Interviewer: The target is Protein FAM136A, from Schizophora.

Target sequence: MVEQQKKRLENAISDMIEDMYRSHLRRMQSRMHVCAARCCDDERGTLESVQNCIEKCAAPLMDAQDYLQHELGQFQNRLQNCVRDCNSDARSSLPNNPNDRDMSRSQHLFENCTGNCVDKYINLIPGLLKSIKQTLDRGAPRRSRSMGMDVES

Starting binder: MLILLFLLFNLYLFLKIYKEFATKIPDLEEEEFQIFLRIKRRRRNGEDTEEAREEDEREERRIRRRMASMMREWDDFDDDDFFEDFFRRRR

Folding the sequences together gives this model.
């Protein structure tokens, strides 16, 4: 992978992760901890009831992580399949007795194909990030926060 | 109590592993392709010794193991029971 393209991919992924964290995940962490602290303040709480209360506070963040694992995993699989197809195509471009020119051409084919995969992957990140943010908003701490407060009776 | 610490650590590992996974996989595929080219060049030149063959096979196994290890780390976060709990918990 060309060094410039590798750096572009690294920066794009870092920026996406940081954006998701600052815009959504950090707030969800904060709400989880506030909810859990309230569980501990209930004077009627038993050891088991406080544990159960805290576990309910964690649900929104657990749901978000499961969603992200699925979505980011599928996105990553697309890149892997794209590069694996490049590998397969470059191998198929070689004749049975390849000379040095054949091997050089196959190498350039692989590098160009892989570069296009990286560019395609990077270009899809803004749309993926928008979709993730919309889903995290819908899967919303509001229902989990309200449930945590109302269930402690 | 430990569930909150586990979740924070798990989220951190998940994001860190994803970054490594995304940037390393294309590099590992290129390494595998280079071994393929080296094998073709060696056979063309009549330099296919047992020692060279063993060395290439060892390198290829190392690359496959590394990819498999990265896939296992990712699969540890993707569990069918965990996925079903996700949908159940949203109720």
């Amino acid at each position: 992978m060309v060094e410039q393209q590798k750096k572009r991919l690294e920066n794009a992924i870092s920026d996406m992760i940081e954006d998701m964290y600052r815009s959504h995940l950090r707030r969800m962490q904060s709400r989880m901890h506030v909810c859990a602290a309230r569980c501990c303040d209930d004077e009627r709480g038993t050891l088991e009831s406080v544990q159960n209360c805290i576990e309910k506070c964690a649900a929104p963040l657990m749901d978000a992580q499961d969603y992200l694992q699925h979505e980011l995993g599928q996105f990553q699989n697309r890149l892997q399949n794209c590069v694996r197809d490049c590998n397969s195509d470059a191998r198929s471009s070689l004749p049975n007795n390849p000379n040095d020119r054949d091997m050089s051409r196959s190498q350039h084919l692989f590098e160009n194909c892989t570069g296009n995969c990286v560019d395609k992957y990077i270009n899809l990140i803004p749309g993926l990030l928008k979709s993730i943010k919309q889903t995290l908003d819908r899967g919303a701490p509001r229902r989990s926060r309200s449930m945590g407060m109302d269930v402690e009776s | 109590m430990l569930i909150l610490l586990f979740l924070l650590f798990n989220l951190y590992l998940f994001l860190k592993i994803y970054k490594e996974f995304a940037t390393k996989i294309p590099d590992l595929e290129e390494e595998e392709f280079q071994i393929f080219l080296r094998i073709k060049r060696r056979r063309r030149n009549g330099e296919d010794t047992e020692e060279a063959r063993e060395e290439d096979e060892r390198e290829e196994r190392r690359i496959r193991r590394r990819m498999a290890s990265m896939m296992r780390e990712w699969d540890d976060f993707d569990d069918d029971d965990f996925f079903e709990d996700f949908f159940r918990r949203r109720r």

Designer: All structures and binding effects here are computed, not measured, and may be mistaken.

Interviewer: The first round changes binder Phe33 to Thr. Its ring sits among target Asn87, Ala90, Arg91, Ser106, Gln107 and Phe110. Does this compromise recognition?

Designer: Yes, predicted recognition suffers badly, and no reliable pose emerges. Threonine is probably too small and polar to fill that pocket.

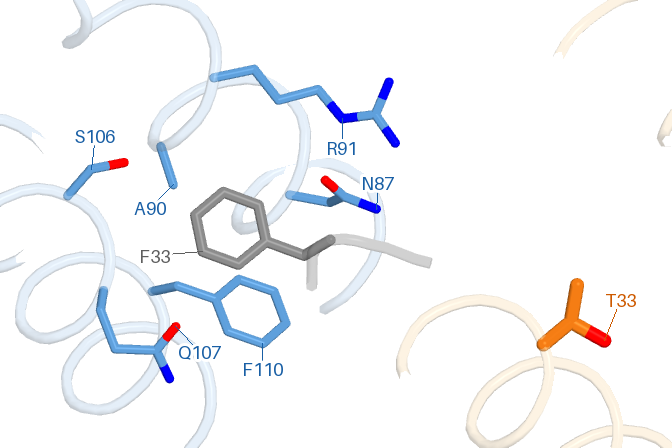
Phe33 to Thr, overlaid on the earlier pose near target Arg91 and Phe110, with the old side chain gray, the new orange and target residues blue. Each close-up shows one of several predicted models, with close polar atoms joined by dashes; some don't hold up in repeat predictions, and the text doesn't count them.

Interviewer: Next come Leu8 to Val, Glu32 to Leu and Phe33 to Leu. Leu8 touches target Gln29, Glu32 grazes target Asn87 and Arg91, and Phe33 fills its pocket. Is this a better binder?

Designer: No, a far worse one is predicted, again without a dependable pose. Losing the ring is the likeliest cause, though the other substitutions could contribute.

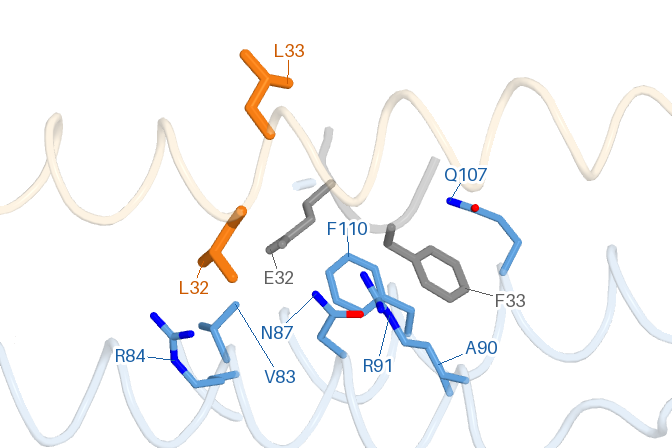
Phe33 to Leu and Glu32 to Leu, overlaid on the earlier pose near target Asn87, Arg91 and Phe110.

Interviewer: Binder Tyr18 rests against target Ile13, Leu72 and Gln76. Weaker or stronger with Tyr18 to Phe?

Designer: Stronger, in the prediction, and this becomes the working design. The ring keeps those neighbors and adds target Met16, Ile17 and Phe75. Without the hydroxyl, it probably settles more fully into this largely hydrophobic pocket.

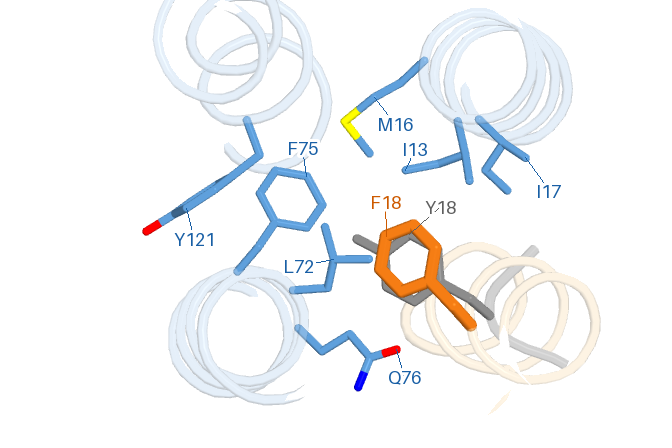
Tyr18 to Phe among target Ile13, Met16, Ile17, Leu72 and Phe75.

Interviewer: Binder Leu2 has no lasting contact with the target. Would you tag Leu2 to Thr better, worse or a tie?

Designer: A predicted tie. Threonine makes no lasting contact either, so the chemistry here seems to matter little.

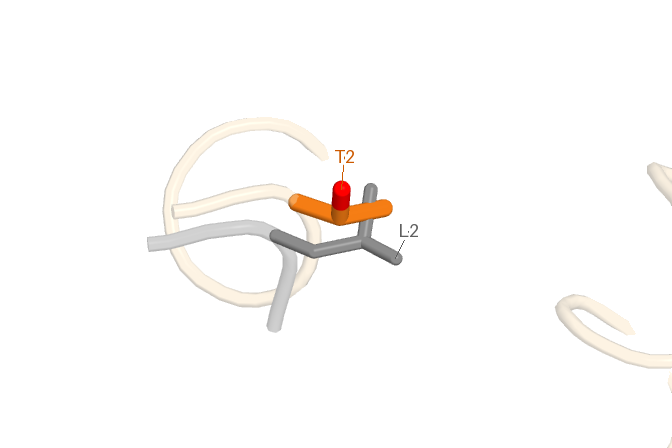
Leu2 to Thr, with no target residue close enough to draw.

Interviewer: Take Leu8 to Arg, Glu32 to Gln and Lys40 to Gln. Leu8 now only brushes target Gln29, residue 32's backbone hydrogen-bonds to target Arg91, and Lys40 meets target Pro98. Which way does binding move?

Designer: It is predicted to stay put. Arg8 still brushes Gln29, Gln40 skims target Leu94, Pro98 and Met103, and the backbone bond survives, as it needs no particular side chain.

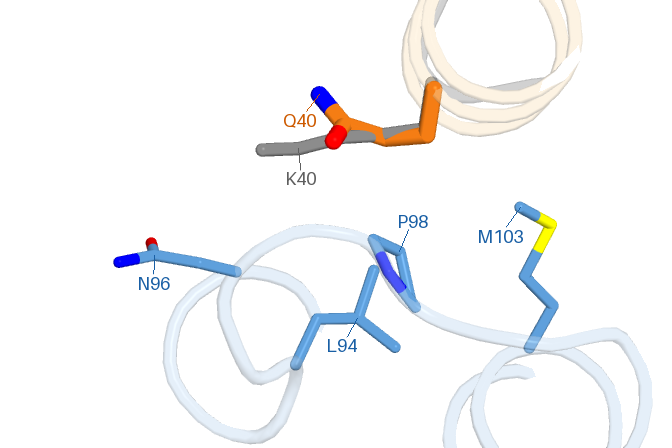
Lys40 to Gln beside target Leu94, Pro98 and Met103.

Interviewer: Now Phe33 to Tyr, Lys40 to Tyr and Trp74 to His. Besides the Phe33 pocket and Lys40's contact with target Pro98, this involves Trp74, which covers target Gln69, Leu72, Gly73 and Gln76. Does recognition suffer?

Designer: Yes, severely in the model, and the pose shifts. Tyr33 hydrogen-bonds to target Gln107 but loses the rest of the pocket. Tyr40 adds target Met103, while His74 hardly reaches Gln69. A poorly fitting hydroxyl or the loss of tryptophan's broad surface could be responsible.

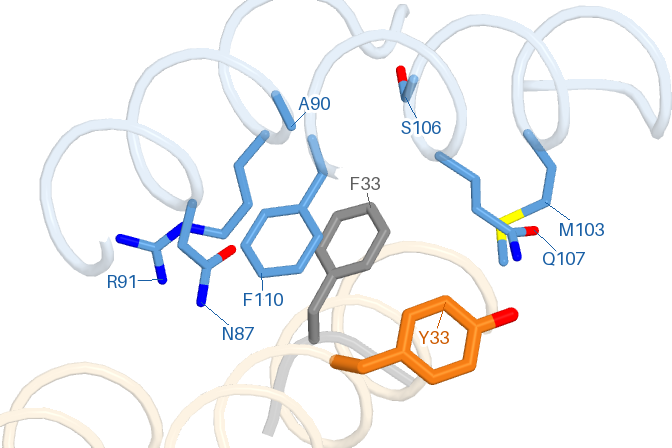
Phe33 to Tyr near target Arg91, Gln107 and Phe110.

Interviewer: Binder Glu29 lies against target Val83 and Arg84 and hydrogen-bonds to target Asn87. Does Glu29 to Ile improve the binder?

Designer: No, it is computed to be far worse. The binder adopts a different pose, with Ile29 only loosely near target residues such as Val2, Leu9 and Val83. Isoleucine's side chain cannot hydrogen-bond to Asn87, which may be what holds this stretch in place.

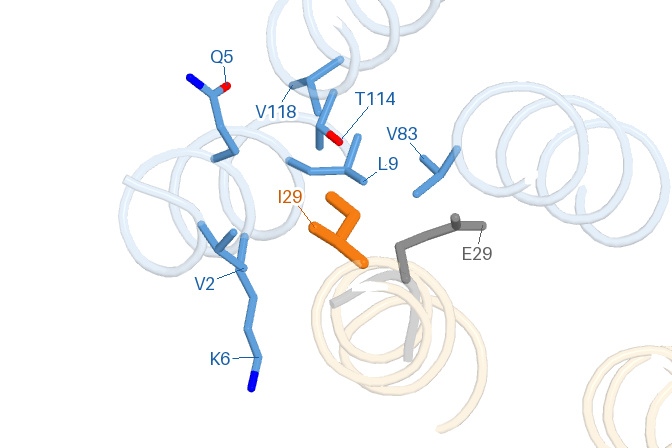
Glu29 to Ile near target Val2, Leu9 and Val83, with the old binder overlaid on the new pose.

Interviewer: Weaker or stronger with Asp27 to Ser, Glu32 to Ser and Asp75 to Ser? Asp27 forms a salt bridge with target Lys6, Glu32 has its backbone bond to target Arg91, and Asp75 grazes target Gln69.

Designer: Neither, by prediction. The salt bridge and the Gln69 contact go, while Ser32 adds a hydrogen bond to Arg91. The bridge may be dispensable, or its loss may be offset.

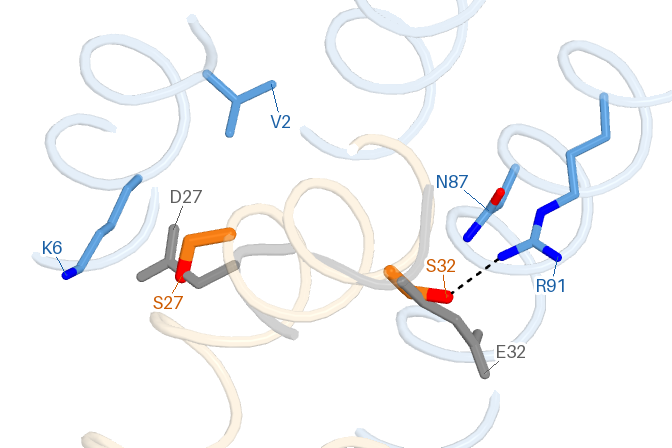
Glu32 to Ser and Asp27 to Ser near target Arg91 and Lys6.

Interviewer: Consider Met1 to Arg, Ile25 to Thr and Leu37 to Arg. Met1 has no stable partner, Ile25 nestles against target Gln76, Leu79, Gln80 and Val83, and Leu37 skims target Leu94, Met103 and Gln107. Better, worse or a tie?

Designer: Much worse in the prediction, with a shifted pose. Thr25 hydrogen-bonds to Gln76 but loses Leu79 and Val83, and Arg37 hydrogen-bonds to Gln107. The new bonds probably cannot repay the lost hydrophobic contact, though no substitution is isolated.

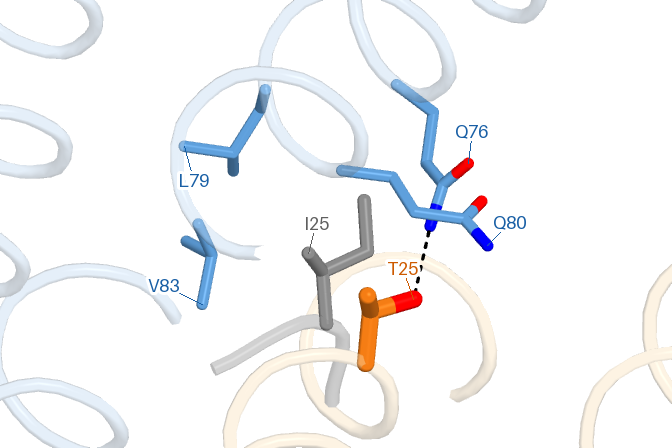
Ile25 to Thr beside target Gln76, Leu79, Gln80 and Val83.

Interviewer: Binder Leu7 contacts target Met32 and Ala58. In which direction does Leu7 to Asp push binding?

Designer: Nowhere much, according to the model. Aspartate only grazes Met32, while binder Leu8 picks up target His33. The contacts don't clearly explain why a charge is tolerated here.

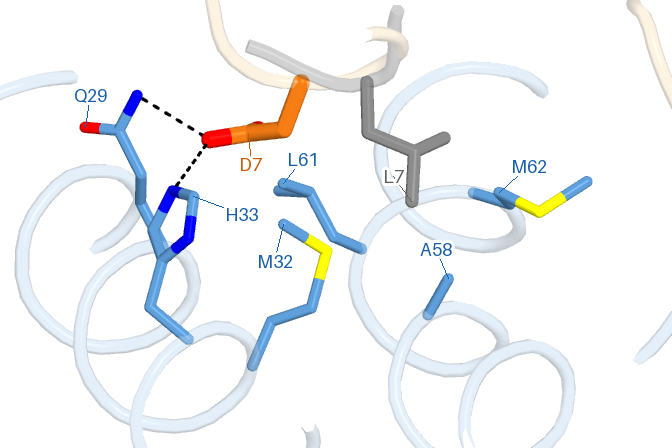
Leu7 to Asp near target Met32 and Ala58.

Interviewer: Then come Ile3 to Leu, Phe83 to Arg and Glu84 to Ala. Ile3 brushes target Gln51 and Ile54, Phe83 has no consistent contact, and Glu84 brushes target Met147. Is recognition compromised?

Designer: No, it is predicted to be unaffected. Leu3 rests on Gln51, and Arg83 touches target Met62 and forms a salt bridge with target Asp66. But binder Trp74 and Asp78 lose interactions with target Gln69, perhaps cancelling the gain.

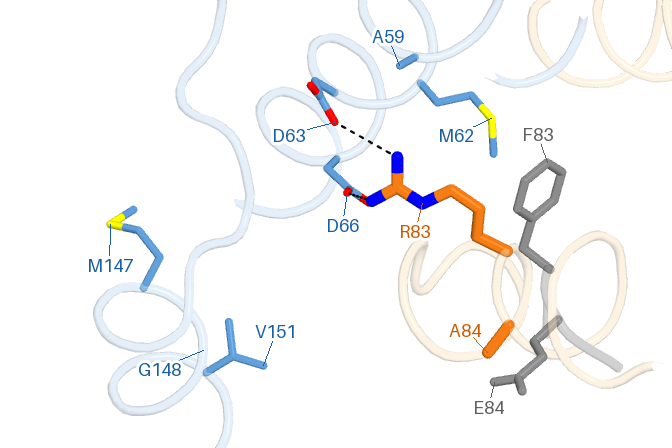
Phe83 to Arg and Glu84 to Ala near target Met62, Asp66 and Met147.

Interviewer: What about Leu11 to Pro, Ala22 to Ile and Lys40 to Arg? Leu11 meets target Tyr21, Leu25 and Gln29, Ala22 meets target Ile13, and Lys40 meets target Pro98. A better binder?

Designer: No, it is computed to be about the same. Ile22 adds target Phe75, Gln76 and Leu79, and Arg40 hydrogen-bonds to the target backbone at Pro95 and Asn96. However, Pro11 loses Leu25 and may strain the helix, and binder Phe18 loses Phe75.

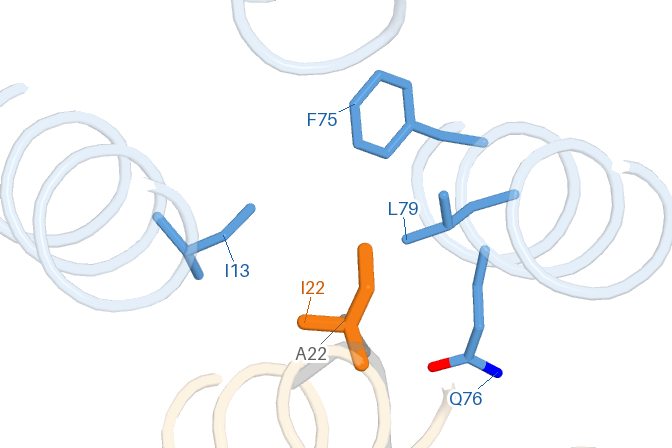
Ala22 to Ile among target Ile13, Phe75, Gln76 and Leu79.

Interviewer: Weaker or stronger with Ala22 to Val, Thr23 to Leu and Glu32 to Gln? Ala22 touches target Ile13, Thr23 touches target Glu10 and Ile13, and Glu32 bonds to target Arg91 through its backbone.

Designer: Predicted stronger, and all three enter the working design. Val22 adds target Leu9 and Phe75, Leu23 lies against Leu9 and Glu10, and binder Lys19 gains a salt bridge to Glu10. Gln32 keeps the backbone bond. Fuller hydrophobic packing is a plausible reason, but the credit belongs to the set.

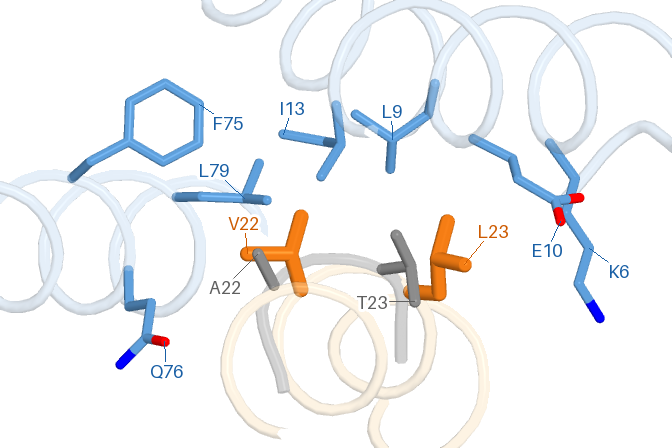
Ala22 to Val and Thr23 to Leu near target Leu9, Glu10, Ile13 and Phe75.

Interviewer: Next are Phe18 to His, Phe87 to His and Arg89 to His. Phe18 fills the pocket around target Ile13 and Leu72, Phe87 touches target Met62, and Arg89 has no regular partner. How would you tag it?

Designer: As a predicted tie. His18 keeps target Ile17 and Leu72 and hydrogen-bonds to target Gln76, while His87 hydrogen-bonds to target Glu55. These bonds may make up for the reduced packing.

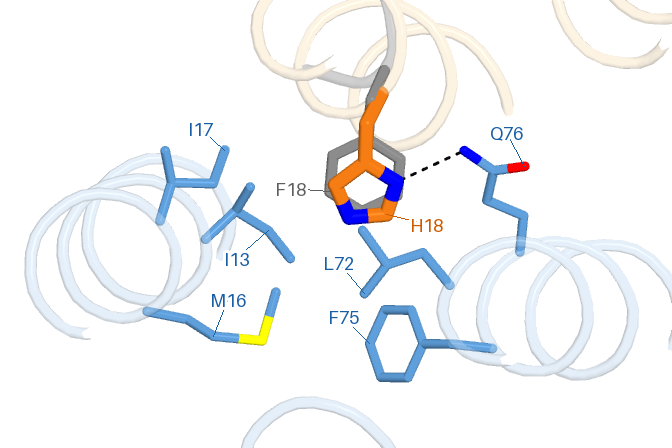
Phe18 to His near target Ile17, Leu72 and Gln76.

Interviewer: Now Phe18 to Tyr, Phe21 to Val and Arg91 to Phe. Phe18 sits in that same pocket, Phe21 leans on target Gln76, and the binder's Arg91 has no lasting contact. Which way does binding go?

Designer: Downward, in the model. Tyr18 hydrogen-bonds to the backbone of target Leu72 but loses target Ile13, Met16, Ile17 and Phe75. Val21 still touches Gln76, and Phe91 finds no partner. This fits the earlier preference for Phe18, though the smaller Val21 could contribute.

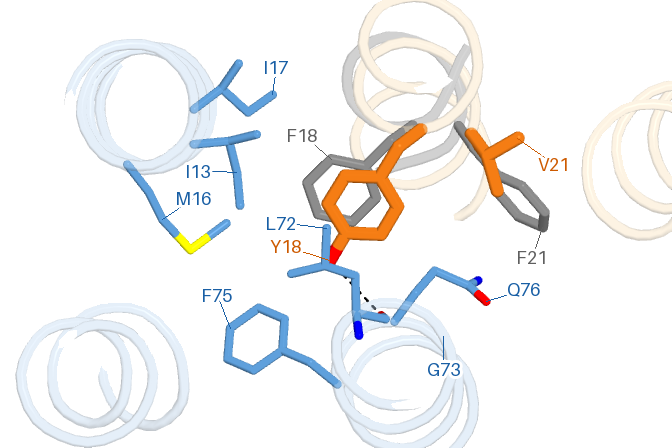
Phe18 to Tyr and Phe21 to Val near target Ile13, Leu72 and Gln76.

Interviewer: Binder Phe36 lies against target Arg91 and Leu94. Does Phe36 to Tyr compromise recognition?

Designer: No, predicted recognition holds steady. Tyrosine keeps the same neighbors, suggesting there is room for a hydroxyl here.

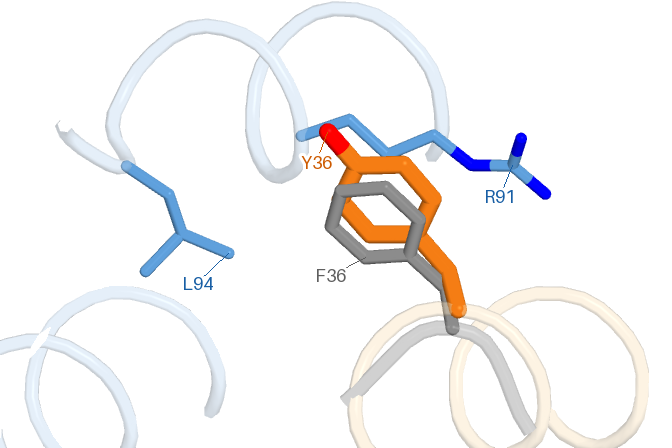
Phe36 to Tyr beside target Arg91 and Leu94.

Interviewer: Take Phe18 to Met, Glu29 to Ser and Glu84 to Asp. Phe18 occupies its pocket, Glu29 engages target Val83, Arg84 and Asn87, and Glu84 grazes target Arg143. Do they make a better binder?

Designer: No, a worse one is expected. Met18 retains only target Ile13 and Leu72. Ser29 preserves hydrogen bonding to Asn87 but loses Val83 and Arg84, and Asp84 has no stable contact. Thinner packing at 18, 29 or both probably explains the drop.

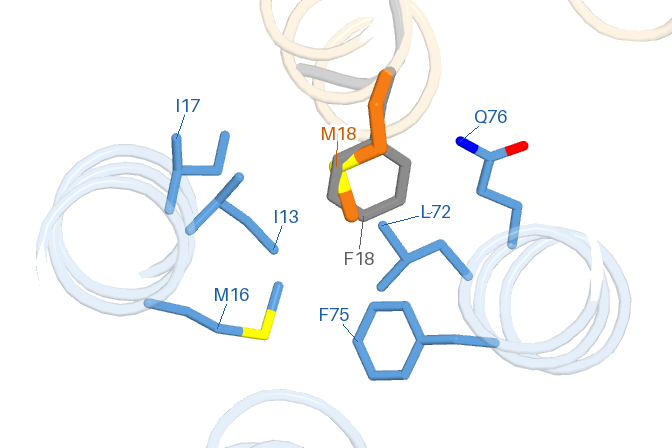
Phe18 to Met near target Ile13, Leu72 and Phe75.

Interviewer: Weaker or stronger with Leu4 to Asp, Leu23 to Tyr and Phe87 to Ile? Leu4 contacts target Met32, His33 and Ile54, Leu23 contacts target Leu9 and Glu10, and Phe87 contacts target Met62.

Designer: Weaker, by prediction. Asp4 keeps only His33, Tyr23 keeps only Glu10, and Ile87 loses Met62. Binder Lys19 also loses its salt bridge to Glu10. Each substitution gives up hydrophobic contact, so the cost may be shared.

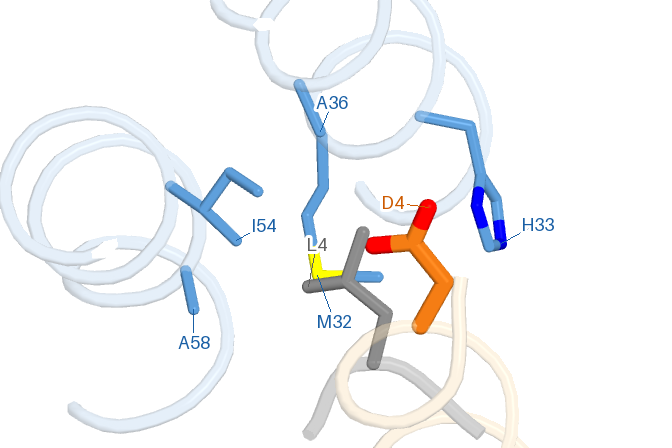
Leu4 to Asp near target Met32, His33 and Ile54.

Interviewer: Which design comes out best overall?

Designer: The one carrying Tyr18 to Phe, Ala22 to Val, Thr23 to Leu and Glu32 to Gln. It is predicted to bind better than the start, with a confidently modelled interface.

Final sequence: MLILLFLLFNLYLFLKIFKEFVLKIPDLEEEQFQIFLRIKRRRRNGEDTEEAREEDEREERRIRRRMASMMREWDDFDDDDFFEDFFRRRR

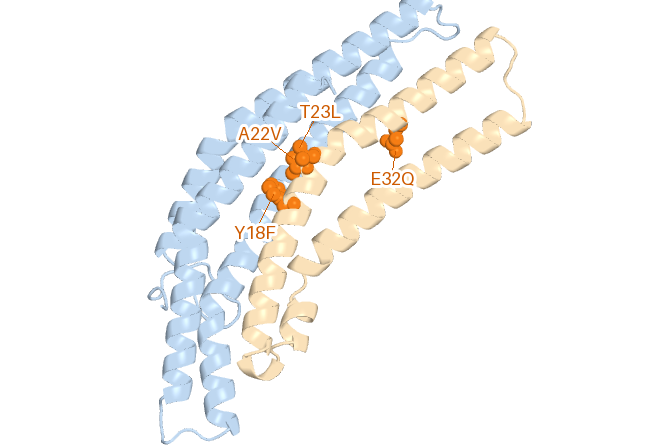
The final complex, with the target pale blue, the binder pale orange and the substituted side chains as orange spheres.

Interviewer: What does this target want from a binder?

Designer: The predictions favor a long helix anchored by phenylalanines: binder Phe33 between target Arg91 and Phe110, and Phe18 in the pocket of target Ile13, Leu72 and Phe75. Between them, they favor hydrophobic Val22, Leu23 and Ile25, along with Glu29, which both lies against the target and hydrogen-bonds to its Asn87. Binder Leu4 and Trp74 look worth keeping, although neither is changed alone. Positions 2, 7 and 36 accept the more polar replacements tried, and 32 and 40 appear flexible.

The predictions argue against shrinking Phe33, adding a hydroxyl to either anchor, or putting isoleucine at 29. They also caution against trading hydrophobic packing for new hydrogen bonds, an exchange that at best breaks even here.